The target was a MafI family immunity protein from Streptomyces erythrochromogenes.

Target sequence: MTVDRETLQAGWNQTRGHLEAARNHLAGLPHVDLSATLEFLEYNELELAFDCLAELGGDLDLPLGFWEHLDRAAREMRLYSDALHKPHLTAADLCRRHIAAASEQE

Starting minibinder sequence: EKIKIDEDVEIESRELPKGYLLFDFSIEGNLFRIVVGIEKDFGIKRLEYIELRPLDAADLSPEIFKKIEKVVEKVREYVEKEYLQ

Predicted structure:
């Protein structure tokens, strides 16, 4: 089964767009180091960039929009599966908790 | 950086933050990446994560899949020798 290259690239571009929108919430904040996030994005390691952004955001009081972009990226990359693959589980759980907390405040 | 793990396959390696390594290679025009994560617990380094990512998805014949498995094993051996010692 062959996946069309343009379709694959469009999917990556959409996910990258969400991650960059989340990153923009952190731009200009004092004492936030985005160097690892930017390097992961440069090399198209979108799952690792997600992990970095979630970790940074967990220590900050960010608006729901930040977590909504991460949530959409996680859904597109299928990071909420019950698979036993460890590197993304902590970040995905953190993202889901922030989304759930915001829903309760509504 | 280029490394030769197998005479038939040239691999470009790169170190990323947080203990991650990339190993990019091609087989018959198909592009792949192996992502390796190294965790350090109490001064001991361990291979925590190894995952294959197709970068330019194409039809994967059984022959190509066997070559990929060989590359994954060579990358694992390389990491164990060069990073976990």
């Amino acid at each position: 089964m062959t996946v069309d290259r343009e379709t694959l690239q469009a999917g990556w571009n959409q996910t990258r767009g969400h991650l960059e929108a989340a990153r923009n919430h952190l731009a200009g904040l004092p004492h936030v180091d985005l160097s690892a996030t930017l390097e992961f994005l440069e090399y198209n390691e979108l799952e690792l960039a997600f992990d970095c952004l979630a970790e940074l955001g967990g220590d900050l009081d960010l608006p729901l929009g930040f977590w909504e972009h991460l949530d959409r990226a996680a859904r597109e990359m299928r990071l909420y599966s019950d698979a036993l693959h460890k590197p993304h589980l902590t970040a995905a759980d953190l993202c889901r908790r922030h989304i759930a907390a915001a829903s309760e405040q509504e | 950086e280029k490394i030769k793990i197998d005479e038939d396959v040239e691999i470009e390696s790169r170190e990323l933050p947080k203990g991650y390594l990339l190993f990019d290679f091609s087989i018959e025009g198909n592009l792949f990446r192996i992502v390796v994560g190294i965790e350090k617990d109490f001064g001991i380094k361990r291979l925590e994560y190894i995952e294959l990512r197709p970068l330019d998805a194409a039809d994967l014949s059984p022959e190509i899949f066997k070559k990929i498995e060989k590359v994954v094993e060579k990358v694992r051996e390389y990491v164990e020798k060069e990073y976990l010692q």

All structures and effects on binding reported here were computed, and none was measured in an experiment.

## Mutant 1: Leu16Trp and Asp59His

In the starting binder, Leu16 on strand 2 lay against the target's helical Glu39, Phe40 and Tyr43, while Asp59 on strand 6 hydrogen-bonded to the backbone of target Met1. The mutant was predicted to bind far worse and was dropped. It could not be placed reliably on the target. Tryptophan may have been too bulky for the leucine's site, although either substitution could have been responsible.

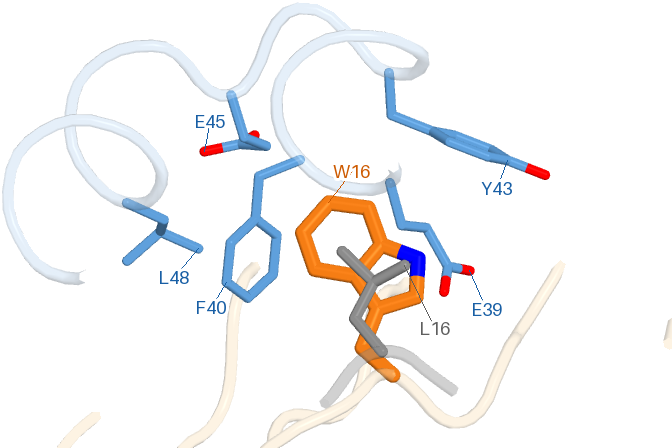
Leu16Trp, with the old side chain in gray, the new one in orange, and target Glu39, Phe40, Tyr43, Glu45 and Leu48 in blue. Only one of the repeated predictions is pictured each time, with dashes for its possible hydrogen bonds; the text counts only contacts that most of the models share.

## Mutant 2: Arg14Tyr and Pro17Tyr

On binder strand 2, Arg14 rested on target Tyr43 and hydrogen-bonded to it, and Pro17 touched target Ala36, Glu39 and Phe40. Predicted binding was worse, so the starting design stayed. The modelled complex was too uncertain to show why, but a large aromatic ring might not have fitted where compact proline had met the helix.

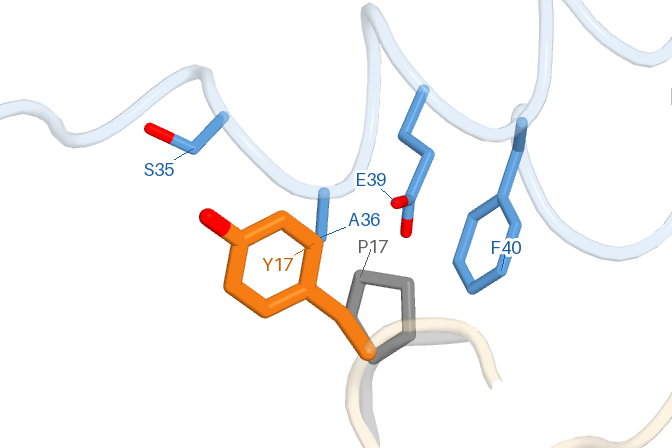
Pro17Tyr beside target Ser35, Ala36, Glu39 and Phe40.

## Mutant 3: Arg14Leu and Leu22Thr

Both original binder residues touched target Tyr43, and Leu22, on strand 3, also reached target Glu45. This pair was predicted to bind far worse than the start and was discarded. No dependable arrangement emerged. Shortening both side chains may have left the tyrosine ring poorly covered.

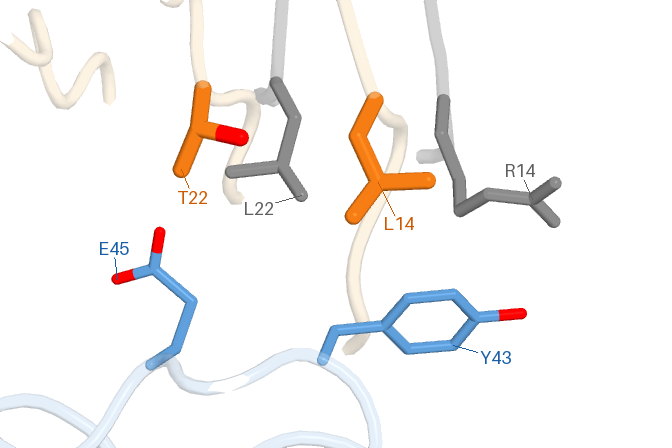
Leu22Thr and Arg14Leu near target Tyr43 and Glu45.

## Mutant 4: Arg14Glu and Leu55Glu

Glutamates replaced binder Arg14, next to target Tyr43, and the loop residue Leu55, which only grazed target Trp12. The prediction was for worse binding, and neither was kept. The binder's position was uncertain. Added negative charge plausibly suited this surface poorly, since the target already presented Glu39, Glu45 and Glu47.

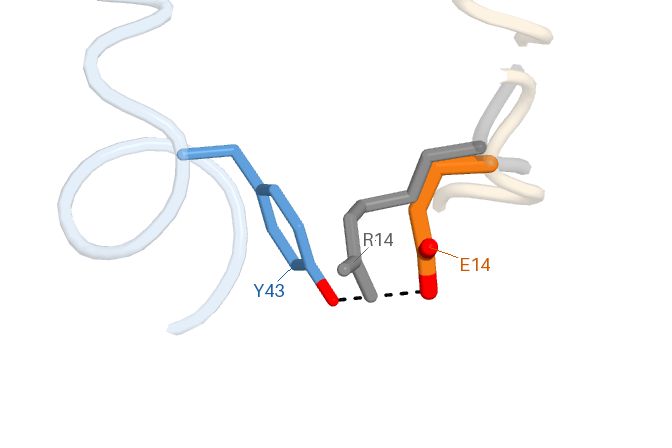
Arg14Glu next to target Tyr43.

## Mutant 5: Leu22Trp and Arg33His

Binder Leu22 lay against target Tyr43 and Glu45. Arg33, on binder strand 4, hydrogen-bonded to that tyrosine's backbone and formed a salt bridge with the same glutamate. With both replaced, the design was predicted to bind far worse and was set aside. Its contacts could not be assigned with confidence. Histidine, shorter and mostly neutral, probably could not stand in for arginine, and tryptophan may have crowded the site.

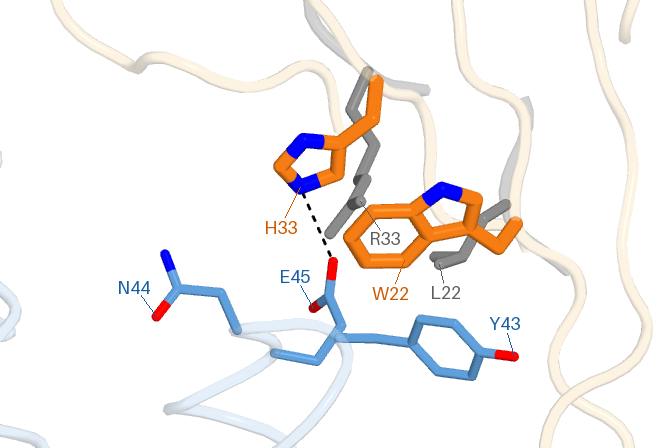
Leu22Trp and Arg33His with target Tyr43, Asn44 and Glu45.

## Mutant 6: Arg14His and Ala57Pro

Binder Arg14 both packed and hydrogen-bonded with target Tyr43, whereas the loop residue Ala57 only brushed target Val3 and Leu8. Predicted binding was essentially unchanged, leaving the start as the best design so far. His14 still lay on Tyr43, without the hydrogen bond, and Pro57 settled against Val3. Either that bond mattered little or the proline made up for it.

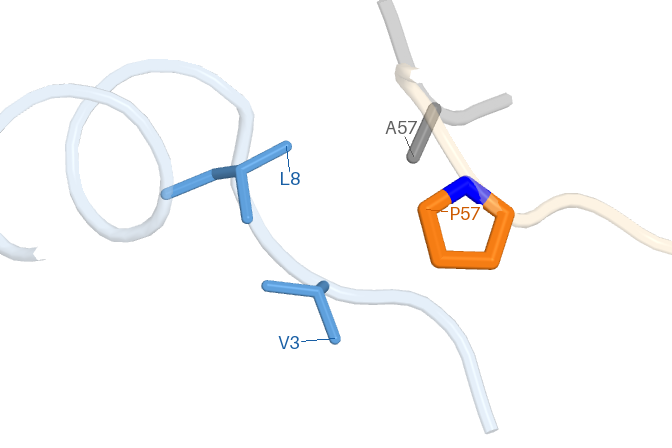
Ala57Pro near target Val3 and Leu8.

## Mutant 7: Tyr20Asn and Pro54Leu

Tyr20 on binder strand 3 touched target Phe40 and Leu48, and Pro54 on strand 5 scarcely reached target Trp12. The mutant was predicted to bind better and became the best design so far, carrying both substitutions forward.

Asn20 retained the Leu48 contact, and Leu54 met target Val3. On binder strand 6, Ala58 and Leu60 gained backbone-to-backbone hydrogen bonds with target Val3 and Met1, respectively. Binder Glu51 gained a hydrogen bond to target His88, while binder Lys18 lost its salt bridge to target Glu55. Exchanging a rigid proline for a larger hydrophobic residue may have helped the binder pair with the target's N-terminal strand, but neither substitution was tested alone.

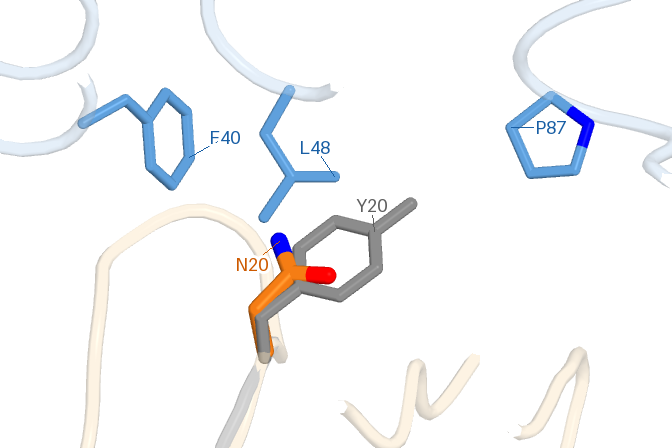
Tyr20Asn with target Phe40, Leu48 and Pro87.

## Mutant 8: Arg33Lys and Asp56Gln

Binder Arg33 held target Glu45 and the Tyr43 backbone, and the loop residue Asp56 formed a salt bridge with target Arg5. Against mutant 7, predicted binding was far worse, and the pair was dropped. There was no trustworthy model of the complex. Lysine kept the charge but lacked arginine's branched hydrogen-bonding group, and glutamine lacked aspartate's charge, so both sites may have suffered.

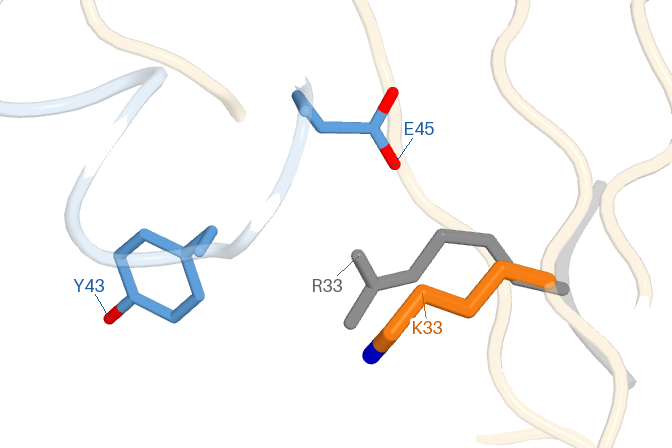
Arg33Lys laid onto the earlier design's pose, near target Tyr43 and Glu45.

## Mutant 9: Arg33Pro and Asp56Arg

The same binder residues, salt-bridged to target Glu45 and Arg5 respectively, were changed again. This mutant too was predicted to bind far worse and was discarded. Its placement was unresolved. Proline could have disrupted strand 4, and the new arginine could have been repelled by target Arg5.

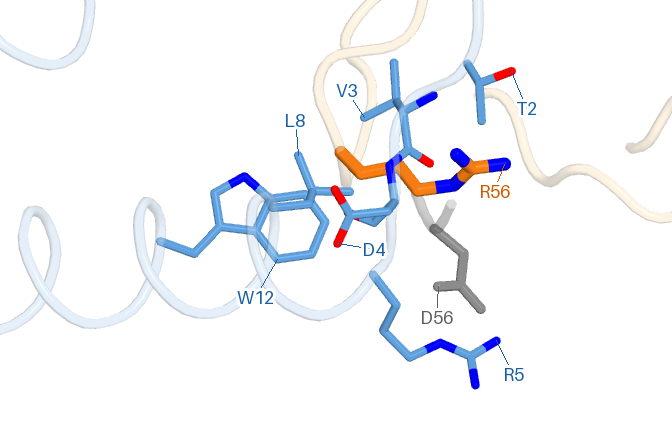
Asp56Arg superimposed on the earlier design's pose, with target residues including Val3, Asp4, Arg5 and Leu8.

## Mutant 10: Arg14Gln and Arg33Met

Both binder arginines hydrogen-bonded to target Tyr43, and Arg33 also paired with target Glu45. Far worse binding was predicted, so mutant 7 stayed. No reliable contacts could be read. Methionine offered length without charge or a hydrogen-bond donor, which probably mattered beside Glu45, though Gln14 may have contributed.

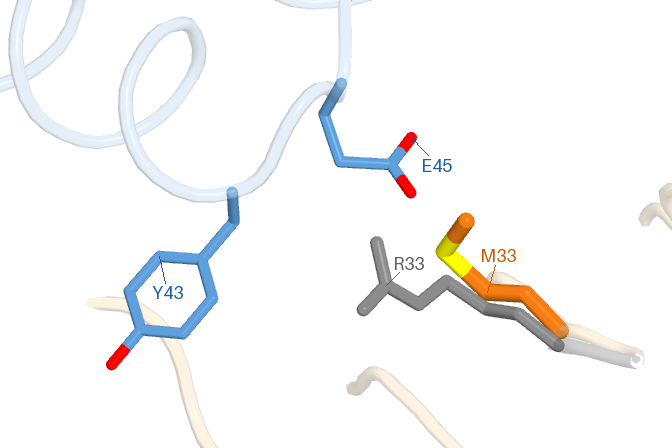
Arg33Met overlaid on the earlier design's pose, beside target Tyr43 and Glu45.

## Mutant 11: Pro17Gln and Glu51His

Binder Pro17 sat against target Ala36, Glu39 and Phe40. Glu51, on binder strand 5, hydrogen-bonded to target His88 but lay near the like-charged target Glu47. The mutant was predicted to bind about as well as mutant 7 and was not adopted.

Gln17 hydrogen-bonded to target Ser35, touched Ala36 and bonded through its backbone to Glu39. Binder Lys18 came to rest on Ala36 and Phe40, while His51 made no consistent contact. Gains around position 17 may have balanced the lost bond to His88.

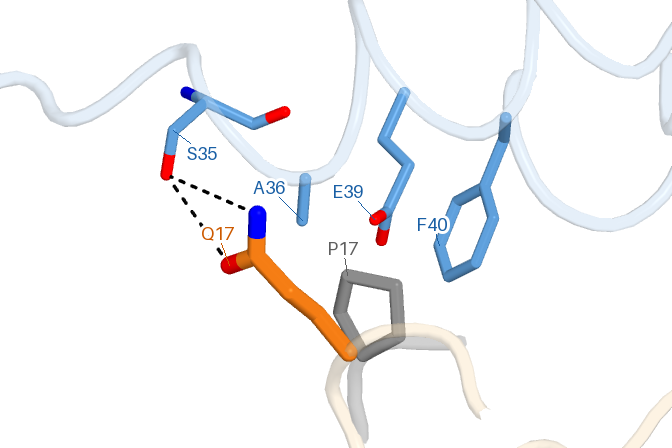
Pro17Gln alongside target Ser35, Ala36, Glu39 and Phe40.

## Mutant 12: Tyr49Trp and Ala57Asn

Tyr49 on binder strand 5 lay on target Pro87, and in the best design so far Ala57 touched target Arg5. Predicted to bind worse, this mutant was not kept. Trp49 reached target Leu48 as well as Pro87, but Asn57 found no steady partner, and binder Leu54 and Ala58 lost their hold on target Val3. Loosening at the target's N-terminal strand seemed to outweigh the added packing.

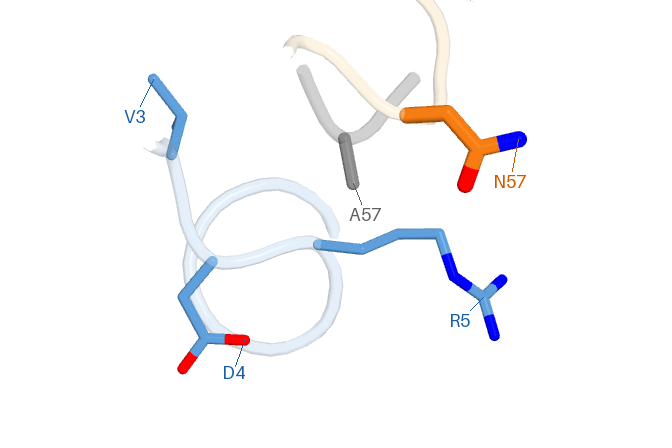
Ala57Asn near target Val3, Asp4 and Arg5.

## Mutant 13: Arg14Leu and Leu16Trp

Binder Arg14 and Leu16 both met target Tyr43, with Leu16 also covering target Glu39 and Phe40. The pair was predicted to bind far worse than mutant 7 and was dropped.

Leu14 touched Tyr43 without a hydrogen bond, and Trp16 added target Glu45 to the leucine's contacts. Binder Lys18 gained Phe40 and regained target Glu55. However, binder Pro17 came away from target Ala36 and Phe40, and binder Leu22 from Tyr43. The large indole may have wedged its neighbours off the helix, which would also fit mutant 1.

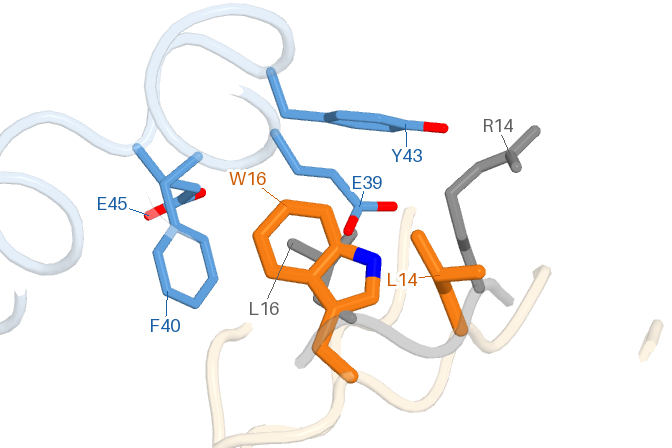
Leu16Trp and Arg14Leu with target Glu39, Phe40, Tyr43 and Glu45.

## Mutant 14: Glu51Arg and Ala57Pro

Binder Glu51 bonded to target His88 close to target Glu47, and binder Ala57 rested on target Arg5. The computed binding was far worse, and mutant 7 remained the best design so far.

Arg51 formed a salt bridge with Glu47, but binder Arg53 lost its own bridge there and gained a hydrogen bond to the backbone of target Asn44. Pro57 touched target Leu8, while binder Leu54 and Ala58 parted from target Val3. The new bridge apparently just displaced an existing one, and proline, tolerated in mutant 6, may have conflicted with the strand pairing acquired since.

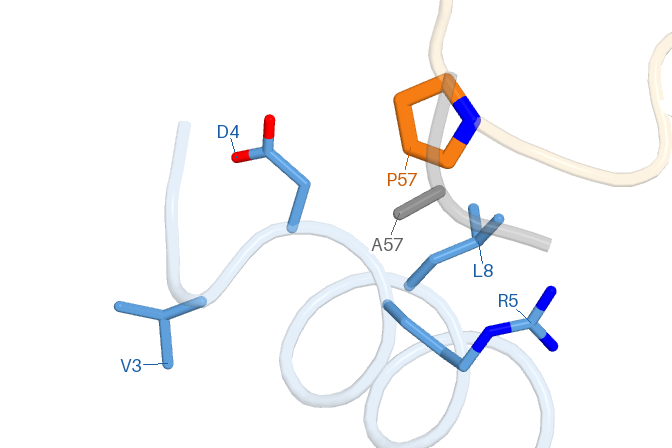
Ala57Pro among target Val3, Asp4, Arg5 and Leu8.

## Mutant 15: Asn20Asp and Asp56Leu

Binder Asn20 touched target Leu48, and Asp56 paired with target Arg5. Replacing them gave far worse predicted binding, and neither substitution was retained. The model settled on no convincing complex. Leucine could not keep the salt bridge, and a charge beside hydrophobic Leu48 may have added to the cost.

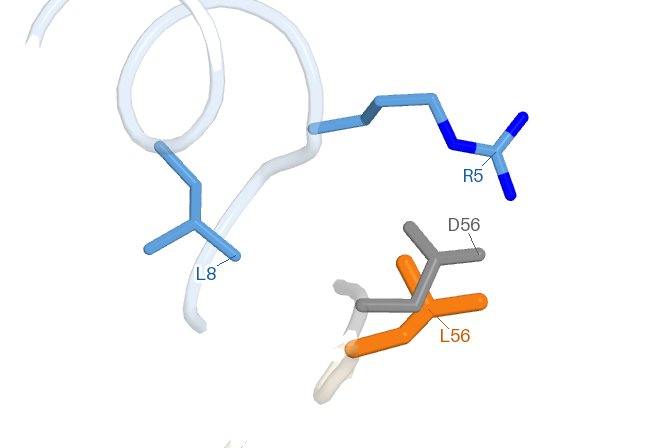
Asp56Leu laid onto the earlier design's pose, near target Arg5 and Leu8.

## Mutant 16: Asn20Leu and Leu54Lys

Binder Asn20 and Leu54 lay against target Leu48 and Val3, respectively. The mutant was predicted to bind far worse than mutant 7 and was discarded. Its orientation on the target was uncertain. Lysine was probably a poor partner for nonpolar Val3, but the contribution of Leu20 could not be separated.

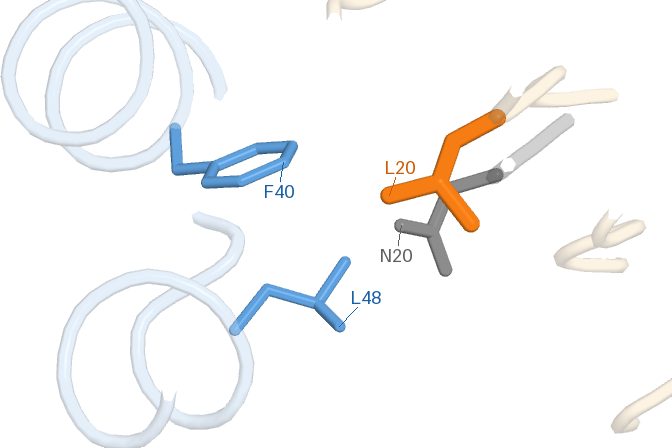
Asn20Leu beside target Phe40 and Leu48.

## Mutant 17: Arg14His and Asp59Lys

Binder Arg14 lay on target Tyr43 and hydrogen-bonded to it, while Asp59 now hydrogen-bonded to target Thr2. This mutant was predicted to bind better than mutant 7, and both substitutions were kept.

His14 stayed against Tyr43 without the hydrogen bond, and Lys59 only skimmed target Met1 and Thr2. Binder Lys18 recovered its salt bridge to target Glu55, and binder Tyr49 gained contact with target His85. The contacts at the substituted positions did not explain the improvement, which may have come from a small shift across the interface.

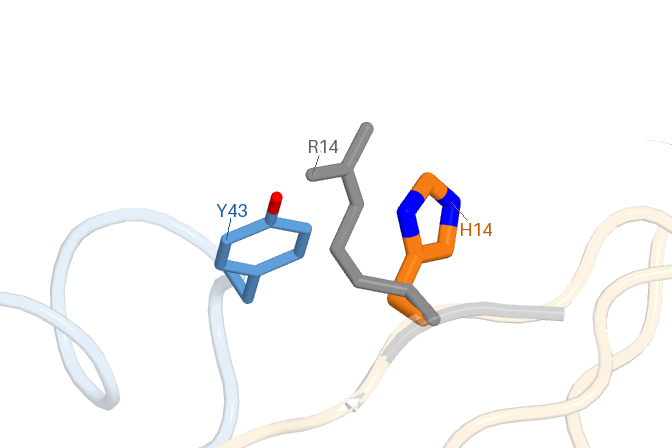
Arg14His next to target Tyr43.

## The resulting design

Mutant 17 was the best overall. It carried Arg14His, Tyr20Asn, Pro54Leu and Asp59Lys and was predicted to bind far better than the start, with a confidently modelled interface.

Final sequence: EKIKIDEDVEIESHELPKGNLLFDFSIEGNLFRIVVGIEKDFGIKRLEYIELRLLDAAKLSPEIFKKIEKVVEKVREYVEKEYLQ

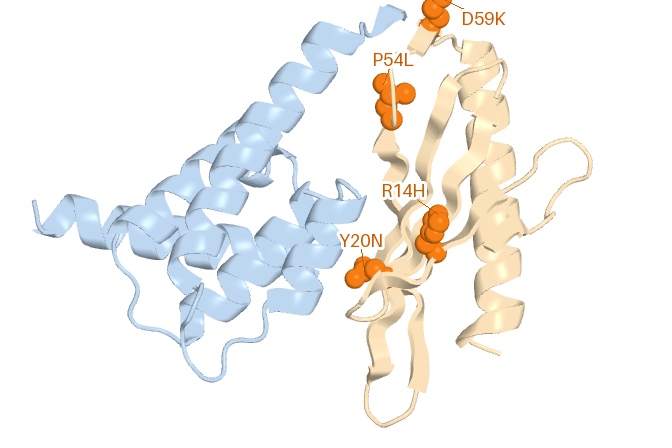
The whole final complex, with the target in pale blue, the binder in pale orange and the side chains that differ from the start as orange spheres.

## What the predictions favored

Because substitutions came in pairs, preferences at single positions remained inferences. Over the target's helical patch around Phe40 and Tyr43, the predictions favored moderately sized hydrophobic side chains, as in binder Leu16 and Leu22. Binder position 14 accepted arginine or histidine against Tyr43, position 17 proline or glutamine, and position 20 a small neutral asparagine against target Leu48.

They also favored complementary charges: binder Arg33 at target Glu45 and the Tyr43 backbone, binder Arg53 at target Glu45 and Glu47, and binder Asp56 at target Arg5. Every mutant lacking Arg33 or Asp56 was predicted to bind far worse, whereas the salt bridge from binder Lys18 appeared dispensable.

The better designs paired the backbone of binder Ala58 and Leu60 with target Val3 and Met1, supported by hydrophobic Leu54 and small Ala57. In the final design, binder Tyr49 also packed against target His85 and Pro87, and binder Glu51 hydrogen-bonded to target His85 and His88.

The predictions argued against tryptophan at binder positions 16 and 22, extra negative charge facing the acidic target helices, a charge at position 54, and any local gain that came at the expense of the strand pairing.